# Fitting a three-helix minibinder to S-adenosylmethionine decarboxylase

The starting design is a 65-residue minibinder with three helices, and it has no reliably predicted position on its target, the S-adenosylmethionine decarboxylase proenzyme from a Dehalococcoidia bacterium. Every structure and effect described here is computed, and none has been confirmed by experiment.

Target: MHLAIDGYGADSAKLSDETLVFRFLDEYPNVIGMTKVAAPQVYSYTGKVPDDWGVSGFVIIAESHISVHTFPDKGYLNIDIFSCNDFDISTSLDDVKAAFGVKGEVKTWTMDRSFDHATPREAYAGMVRERVFLSTARGSGDA

Starting design: GRLSDREAREALFMVFDQVARYPDSEHLLRVAEEMAEELIEHSSVHGEAAALHEFIRDLLEELEQ

Backbone model:
Amino acid sequence: MHLAIDGYGADSAKLSDETLVFRFLDEYPNVIGMTKVAAPQVYSYTGKVPDDWGVSGFVIIAESHISVHTFPDKGYLNIDIFSCNDFDISTSLDDVKAAFGVKGEVKTWTMDRSFDHATPREAYAGMVRERVFLSTARGSGDA
Amino acid sequence: GRLSDREAREALFMVFDQVARYPDSEHLLRVAEEMAEELIEHSSVHGEAAALHEFIRDLLEELEQ
């Protein structure tokens, strides 16, 4: 099961806290019944535009992963949970809200992992079309 | 690295997914570039990781324009 979570109105101090992100990635696999292969990796980056900075991290769990990407100035985070097991989506949403202080909207969707990844350019084009479609269908209208 | 072939393929898919979701974020493209560079060292995904790394560099250059 692949669950993508976008959270808005999150606590900026929590979103900029590398230790908090590391602890979430370190502990959350056990919560959803998975065992880590290695310790999480966590990075902080600053882009060229003022609000394009934050914390990113991931943990690999055999044939699964969890990733976290934060944008503290935007109060926004994204979490991807790729699990070989089923898990309770509603519980995971509550856990994320509590962990990162999400007080605004939370959006979720399932992503299809059946894409043919014969080349990165073809795979990228297909994934971009799917994600743009999902984004515009939810509220931005047609491009 | 220490990743099995299956784990390396999962990590490669994770990088693809990140790039597709955030093609306009320098922050996330730089993270994806670093992840792809690490995957180049894994023989089971070397060619795919190298191609992805080059594609990410193209996206980063487009942001400069």

Each mutant is built from the working design, the best so far, and compared with it. Changes are always in the binder, and the residues they touch belong to the target.

## The binder's helices

What happens with R6E, R21M, V31F and L52A together? They span all three helices, and none of the original residues has a known partner. Predicted binding stays about the same. The mutant also lacks a settled pose, so the starting design stays.

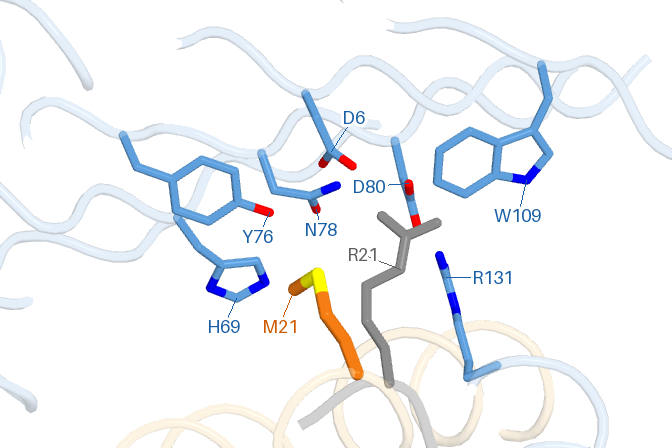
R21M near the target's D6, N78 and D80, with the old side chain gray, the new one orange and target residues blue. These views use one predicted model apiece and draw its polar contacts as dashes; only those that persist from model to model count as bonds in the text.

How about A11I, A20I and R21L in helix 1, with E26D in helix 2? Again there are no dependable contacts to start from. The set is predicted to impair binding. It adds greasy surface without settling the binder, and no contacts are available to explain the loss.

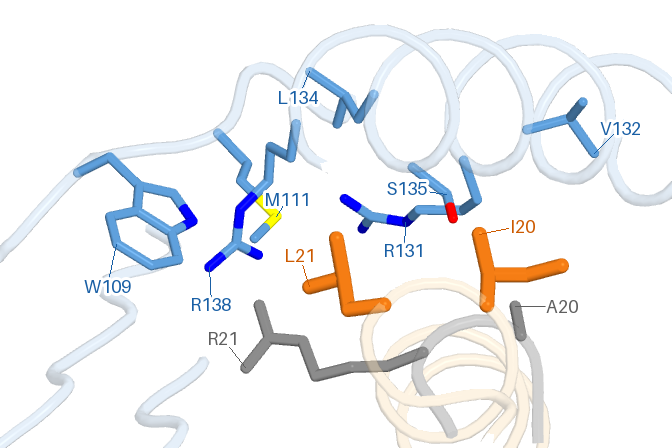
R21L and A20I near the target's W109, M111 and R131.

What does D17S do alone? It removes a negative charge from helix 1, at a position with no established partner. Predicted binding is essentially unchanged, and the placement remains uncertain.

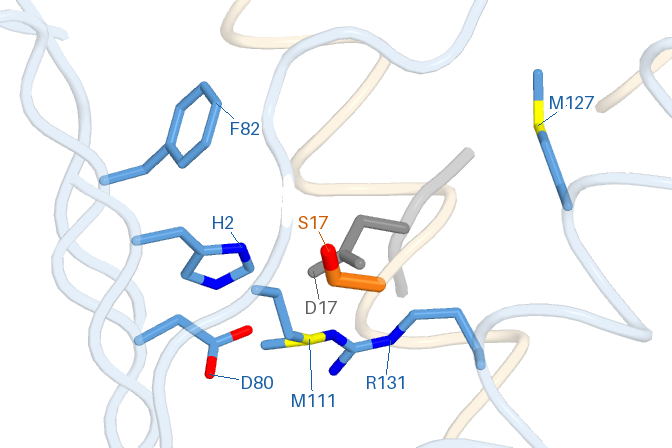
D17S near the target's D80, F82 and M111.

And F16Q with D17T? These helix 1 neighbors, both without known contacts, become polar and neutral. The pair is predicted to improve binding and becomes the working design. The binder now has a defined pose, although Q16 holds no consistent contact and T17 only grazes the target's D80. Removing an acid near D80 may help, but D17S did that to no effect, so the cause remains open.

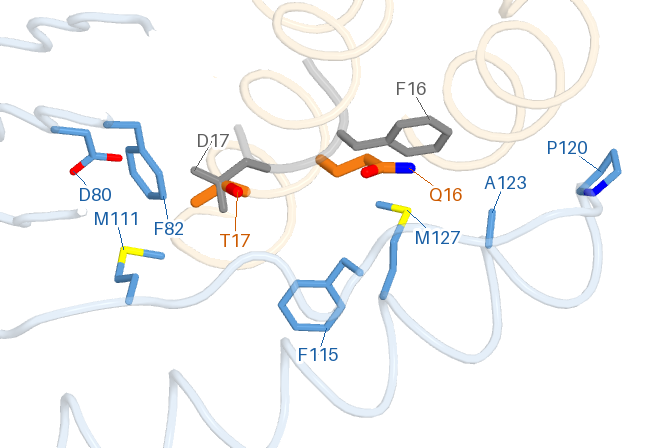
D17T and F16Q near the target's D80, F82 and F115.

## Around the target's H65 and H69

What follows from E7S, E10R, Q18R and A51V? The binder's E7 rests on I60 and A62, while E10 lies against I60 and E63 through H65, hydrogen bonding to H65 and forming a salt bridge with R113. Q18 hydrogen bonds to H69, and A51 in helix 3 touches P120. This mutant is predicted to impair binding severely, and the pose dissolves. Placing arginine opposite the positive R113 is a plausible cause, though the other changes may share the blame.

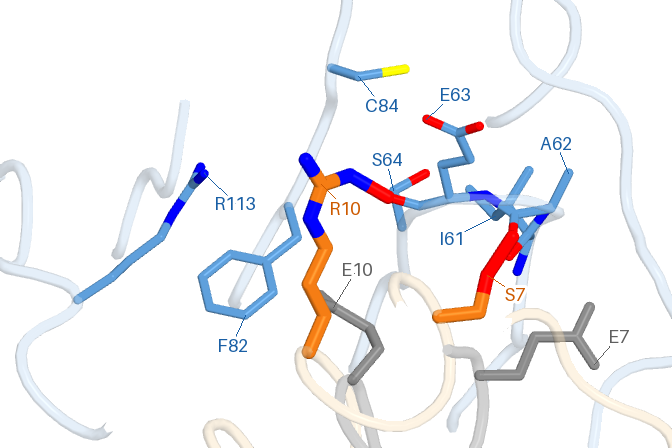
E10R and E7S near the target's A62, E63 and R113.

What about P23E, in the loop after helix 1? The proline has no lasting contact with the target. The change is predicted to impair binding. E23 reaches Y124 and the binder's T17 and R21 gain contacts, but E10 leaves I60 and the binder's Y22 loses its hydrogen bond to Y76. Proline's rigidity may help hold this loop in place.

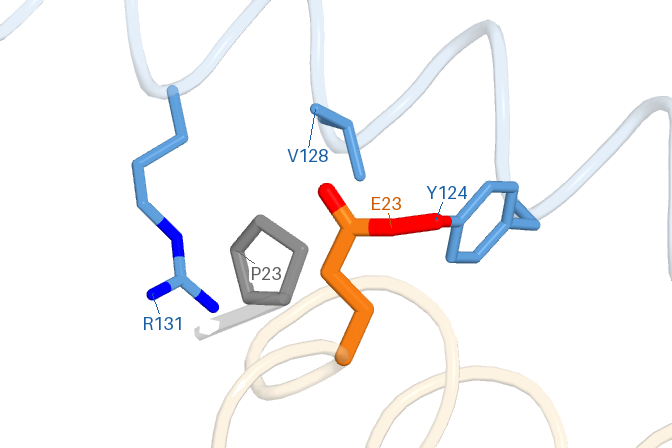
P23E near the target's Y124, V128 and R131.

How does F13L fare? The phenylalanine in helix 1 lies against H65, F82 and R113. Leucine is predicted to impair binding. It keeps F82 and R113 and picks up F115, but misses H65, while the binder's E10 and A11 slip off I60. A flat aromatic ring probably suits the histidine and arginine better than a branched chain does.

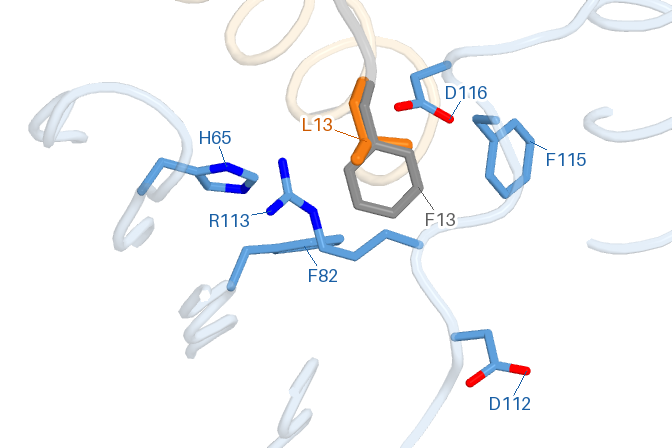
F13L near the target's H65, F82, R113 and F115.

## The edges of the interface

Does E41G matter? This glutamate in helix 2 has no regular partner on the target. Predicted binding hardly moves. Glycine makes no contact either, as fits a position outside the interface, and the change is not kept.

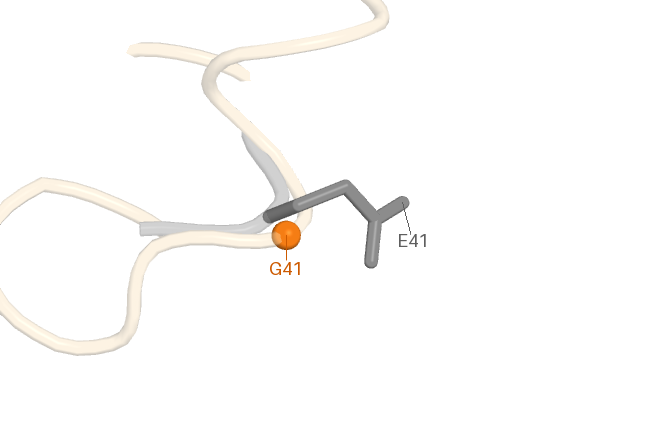
E41G, with no target residue close enough to be drawn.

What do A11S and E54I do? A11 sits against I60, whereas E54 in helix 3 has no consistent contact. Together they are predicted to impair binding, and the pose becomes uncertain. A hydroxyl may be unwelcome beside the greasy I60, but the two changes cannot be separated.

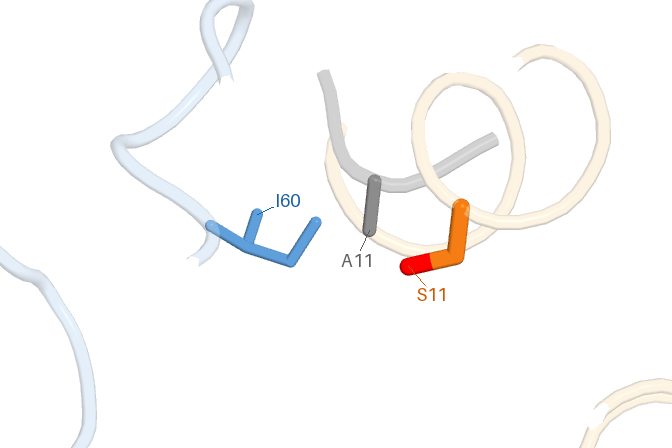
A11S near the target's I60.

What about V19W, late in helix 1? The valine makes no sustained contact with the target. Tryptophan is predicted to impair binding. The binder loses its defined placement, perhaps because the large ring crowds the space beside the target's helix.

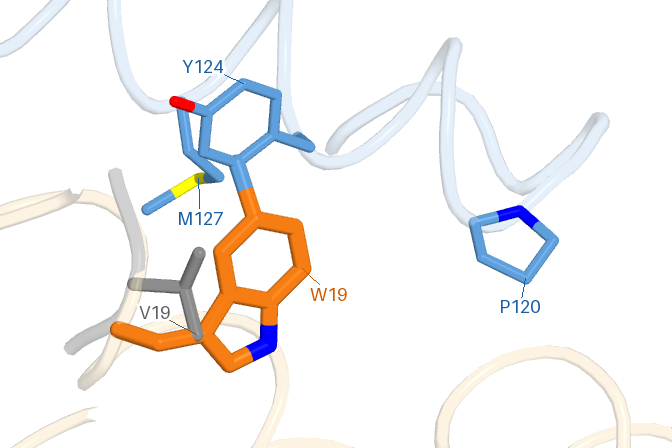
V19W near the target's P120, Y124 and M127.

## Helix 1 and the target's sheet

How do F13N and Q18N play out? F13 leans on H65, F82 and R113, and Q18 both touches and hydrogen bonds to H69. The pair is predicted to impair binding. N18 keeps H69 and adds a hydrogen bond to S67, but N13 only brushes the ring's former partners. New contacts elsewhere do not compensate, and the lost ring is the likelier cause, given F13L.

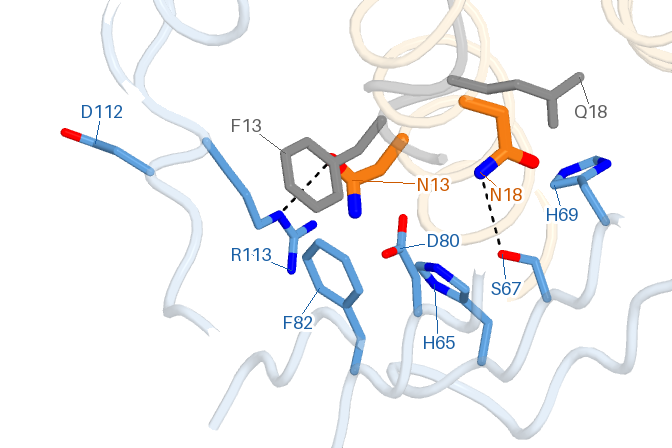
F13N and Q18N near the target's H65, S67, H69 and F82.

What happens with E10D and L28M? E10 bonds to H65 and R113, while L28 in helix 2 nestles against H69 and F71. A large loss of binding is predicted, and no dependable pose remains. Aspartate keeps the charge but may be too short for those partners, or flexible methionine may fit less snugly than leucine.

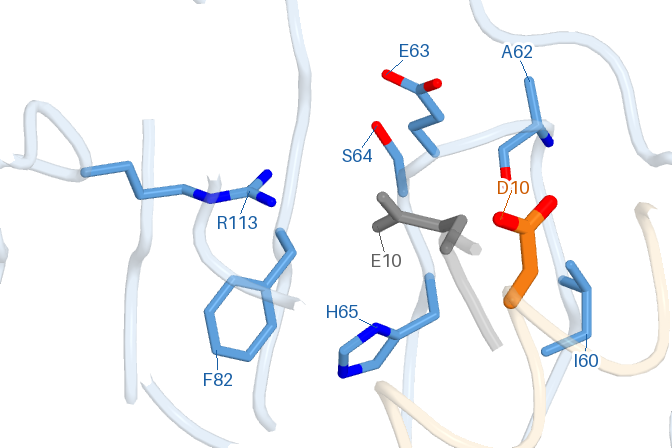
E10D near the target's S64, H65 and R113.

What does Q18I do by itself? The glutamine lies on H69 and hydrogen bonds to it. Isoleucine is predicted to improve binding and joins the working design. It still presses on H69, without the hydrogen bond. The binder's Q16 gains F115 and a hydrogen bond to Y124, and Y22 gains F71, though E10 and A11 leave I60 and H27 loses a hydrogen bond to S56. Nonpolar cover for the histidine ring seems worth more than the bond it replaces.

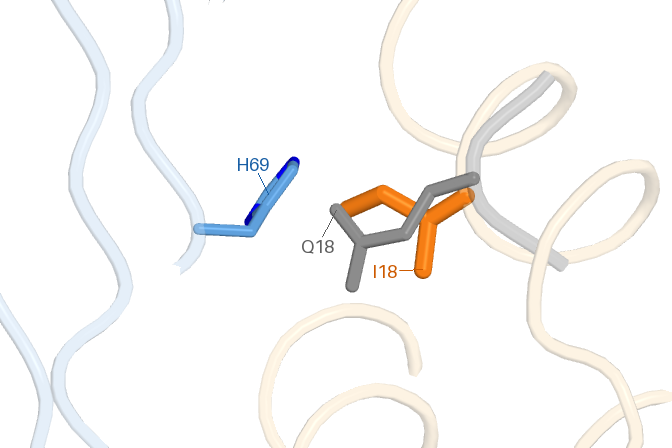
Q18I beside the target's H69.

## The binder's ends and the target's aromatic patches

Do L3V and E64S make a difference? L3, near the binder's beginning, has no stable contact, and its E64, at the end of helix 3, just skims K48. Binding is predicted to stay much the same, so neither is kept. V3 remains unengaged and S64 still skims K48, suggesting these ends contribute little here.

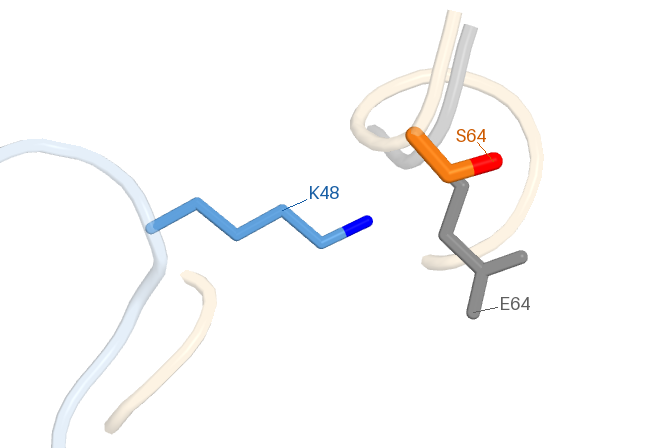
E64S near the target's K48.

How about M14L and Y22F? M14 in helix 1 lies across F58, I60 and H65. The loop residue Y22 meets F71, Y76 and N78, hydrogen bonding to Y76. These conservative changes are predicted to impair binding sharply, leaving the placement unresolved. Either methionine's long, adaptable chain or tyrosine's hydroxyl could be what is missed.

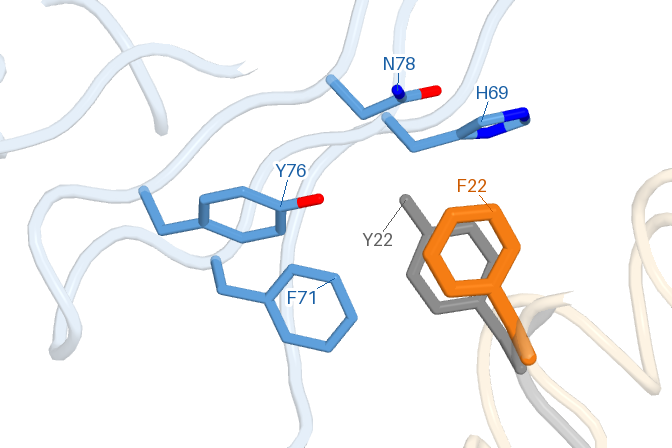
Y22F, laid onto the earlier design's pose, near the target's F71, Y76 and N78.

What comes of E10D, F13K, Q16H and Y22F together? E10 bonds to H65 and R113, and F13 rests on both and on F115. Q16 touches F115 and hydrogen bonds to Y124, as Y22 does to Y76. The combination is predicted to impair binding greatly, and the binder shifts. D10 loses both bonds, K13 only glances off F82, H16 lies on Y124 and M127, and F22 keeps its packing without the hydrogen bond. Losing several polar anchors and a ring at once probably explains the drop.

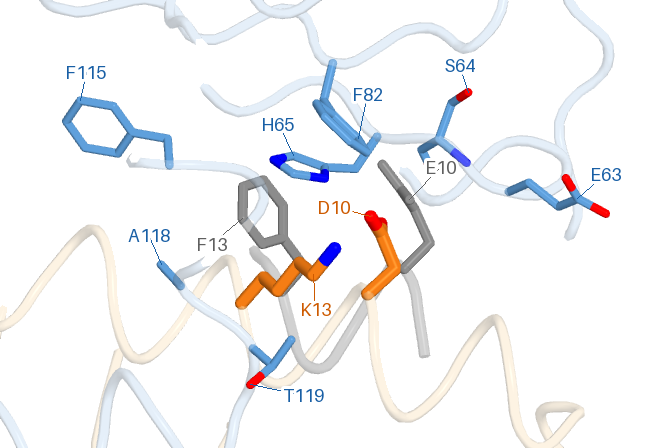
E10D and F13K near the target's E63, H65, F82 and F115.

What about H27Y, early in helix 2? The histidine sits among Y45, T46, D52 through G54, and F71, hydrogen bonding to D52 and to the backbone of G54 and T70. The change is predicted to improve binding and is carried forward. Tyrosine gives up T46 but extends to V55 and S56, hydrogen bonding to the backbone of V55 and T70 and, through its own backbone, to D52. The longer ring probably fills this pocket better while still offering a polar tip.

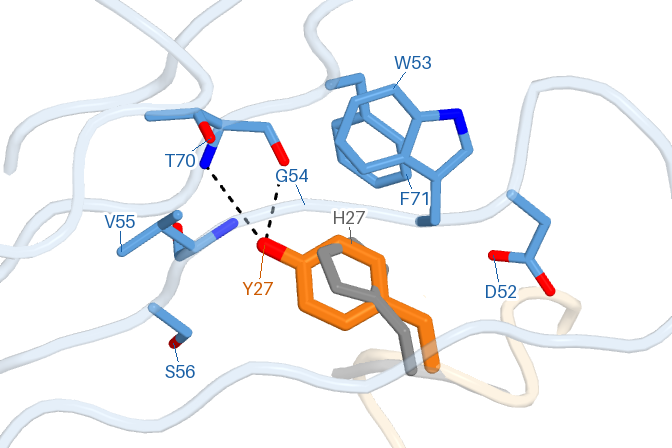
H27Y among the target's D52, V55, S56, T70 and F71.

What do A11V, Q16F, T17S and E64D do together? A11 is scarcely in reach of I60, Q16 lies on F115 and Y124, T17 touches M111, and the binder's E64 grazes K48. The set is predicted to improve binding and is kept. V11 meets F58 and I60, the restored F16 meets F115 and M127, S17 has no lasting contact, and D64 forms a salt bridge with K48. Better nonpolar filling and the charge pair may both help, but no single change can claim the gain. The return of F16 suggests that glutamine was never essential there.

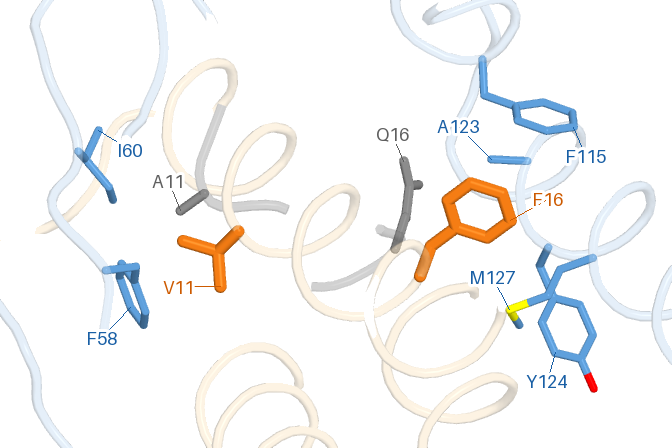
Q16F and A11V near the target's F58, I60, F115 and M127.

## The whole interface

This last mutant is the best overall, differing from the start by A11V, D17S, Q18I, H27Y and E64D. Its interface is confidently modelled, and its predicted binding is far better than the starting design's.

Final design: GRLSDREAREVLFMVFSIVARYPDSEYLLRVAEEMAEELIEHSSVHGEAAALHEFIRDLLEELDQ

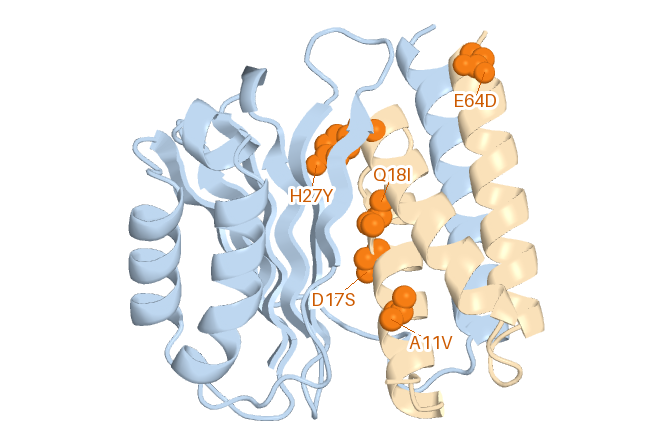
The final complex, with the target pale blue, the binder pale orange and side chains that differ from the start as orange spheres.

The predictions favor nonpolar side chains laid across the target's sheet, with polar anchors around them. The clearest evidence, from single changes, supports phenylalanine at binder position 13 against H65 and R113, isoleucine at 18 over H69, and tyrosine at 27 reaching the backbone of V55 and T70.

Combined changes suggest keeping a full-length glutamate at 10 for H65 and R113, valine at 11 and methionine at 14 by F58, tyrosine at 22 for Y76, and leucine at 28 on H69 and F71. In the final model, the binder's F16, V19, L52 and F55 also gather around the target's M127, while its R21 pairs with D80 and its E26 and D64 pair with K48.

The predictions argue against losing the ring at 13, putting tryptophan at 19 or replacing the proline at 23 with glutamate. Less certainly, they also disfavor shortening the acid at 10, reversing its charge, or removing the hydroxyl at 22.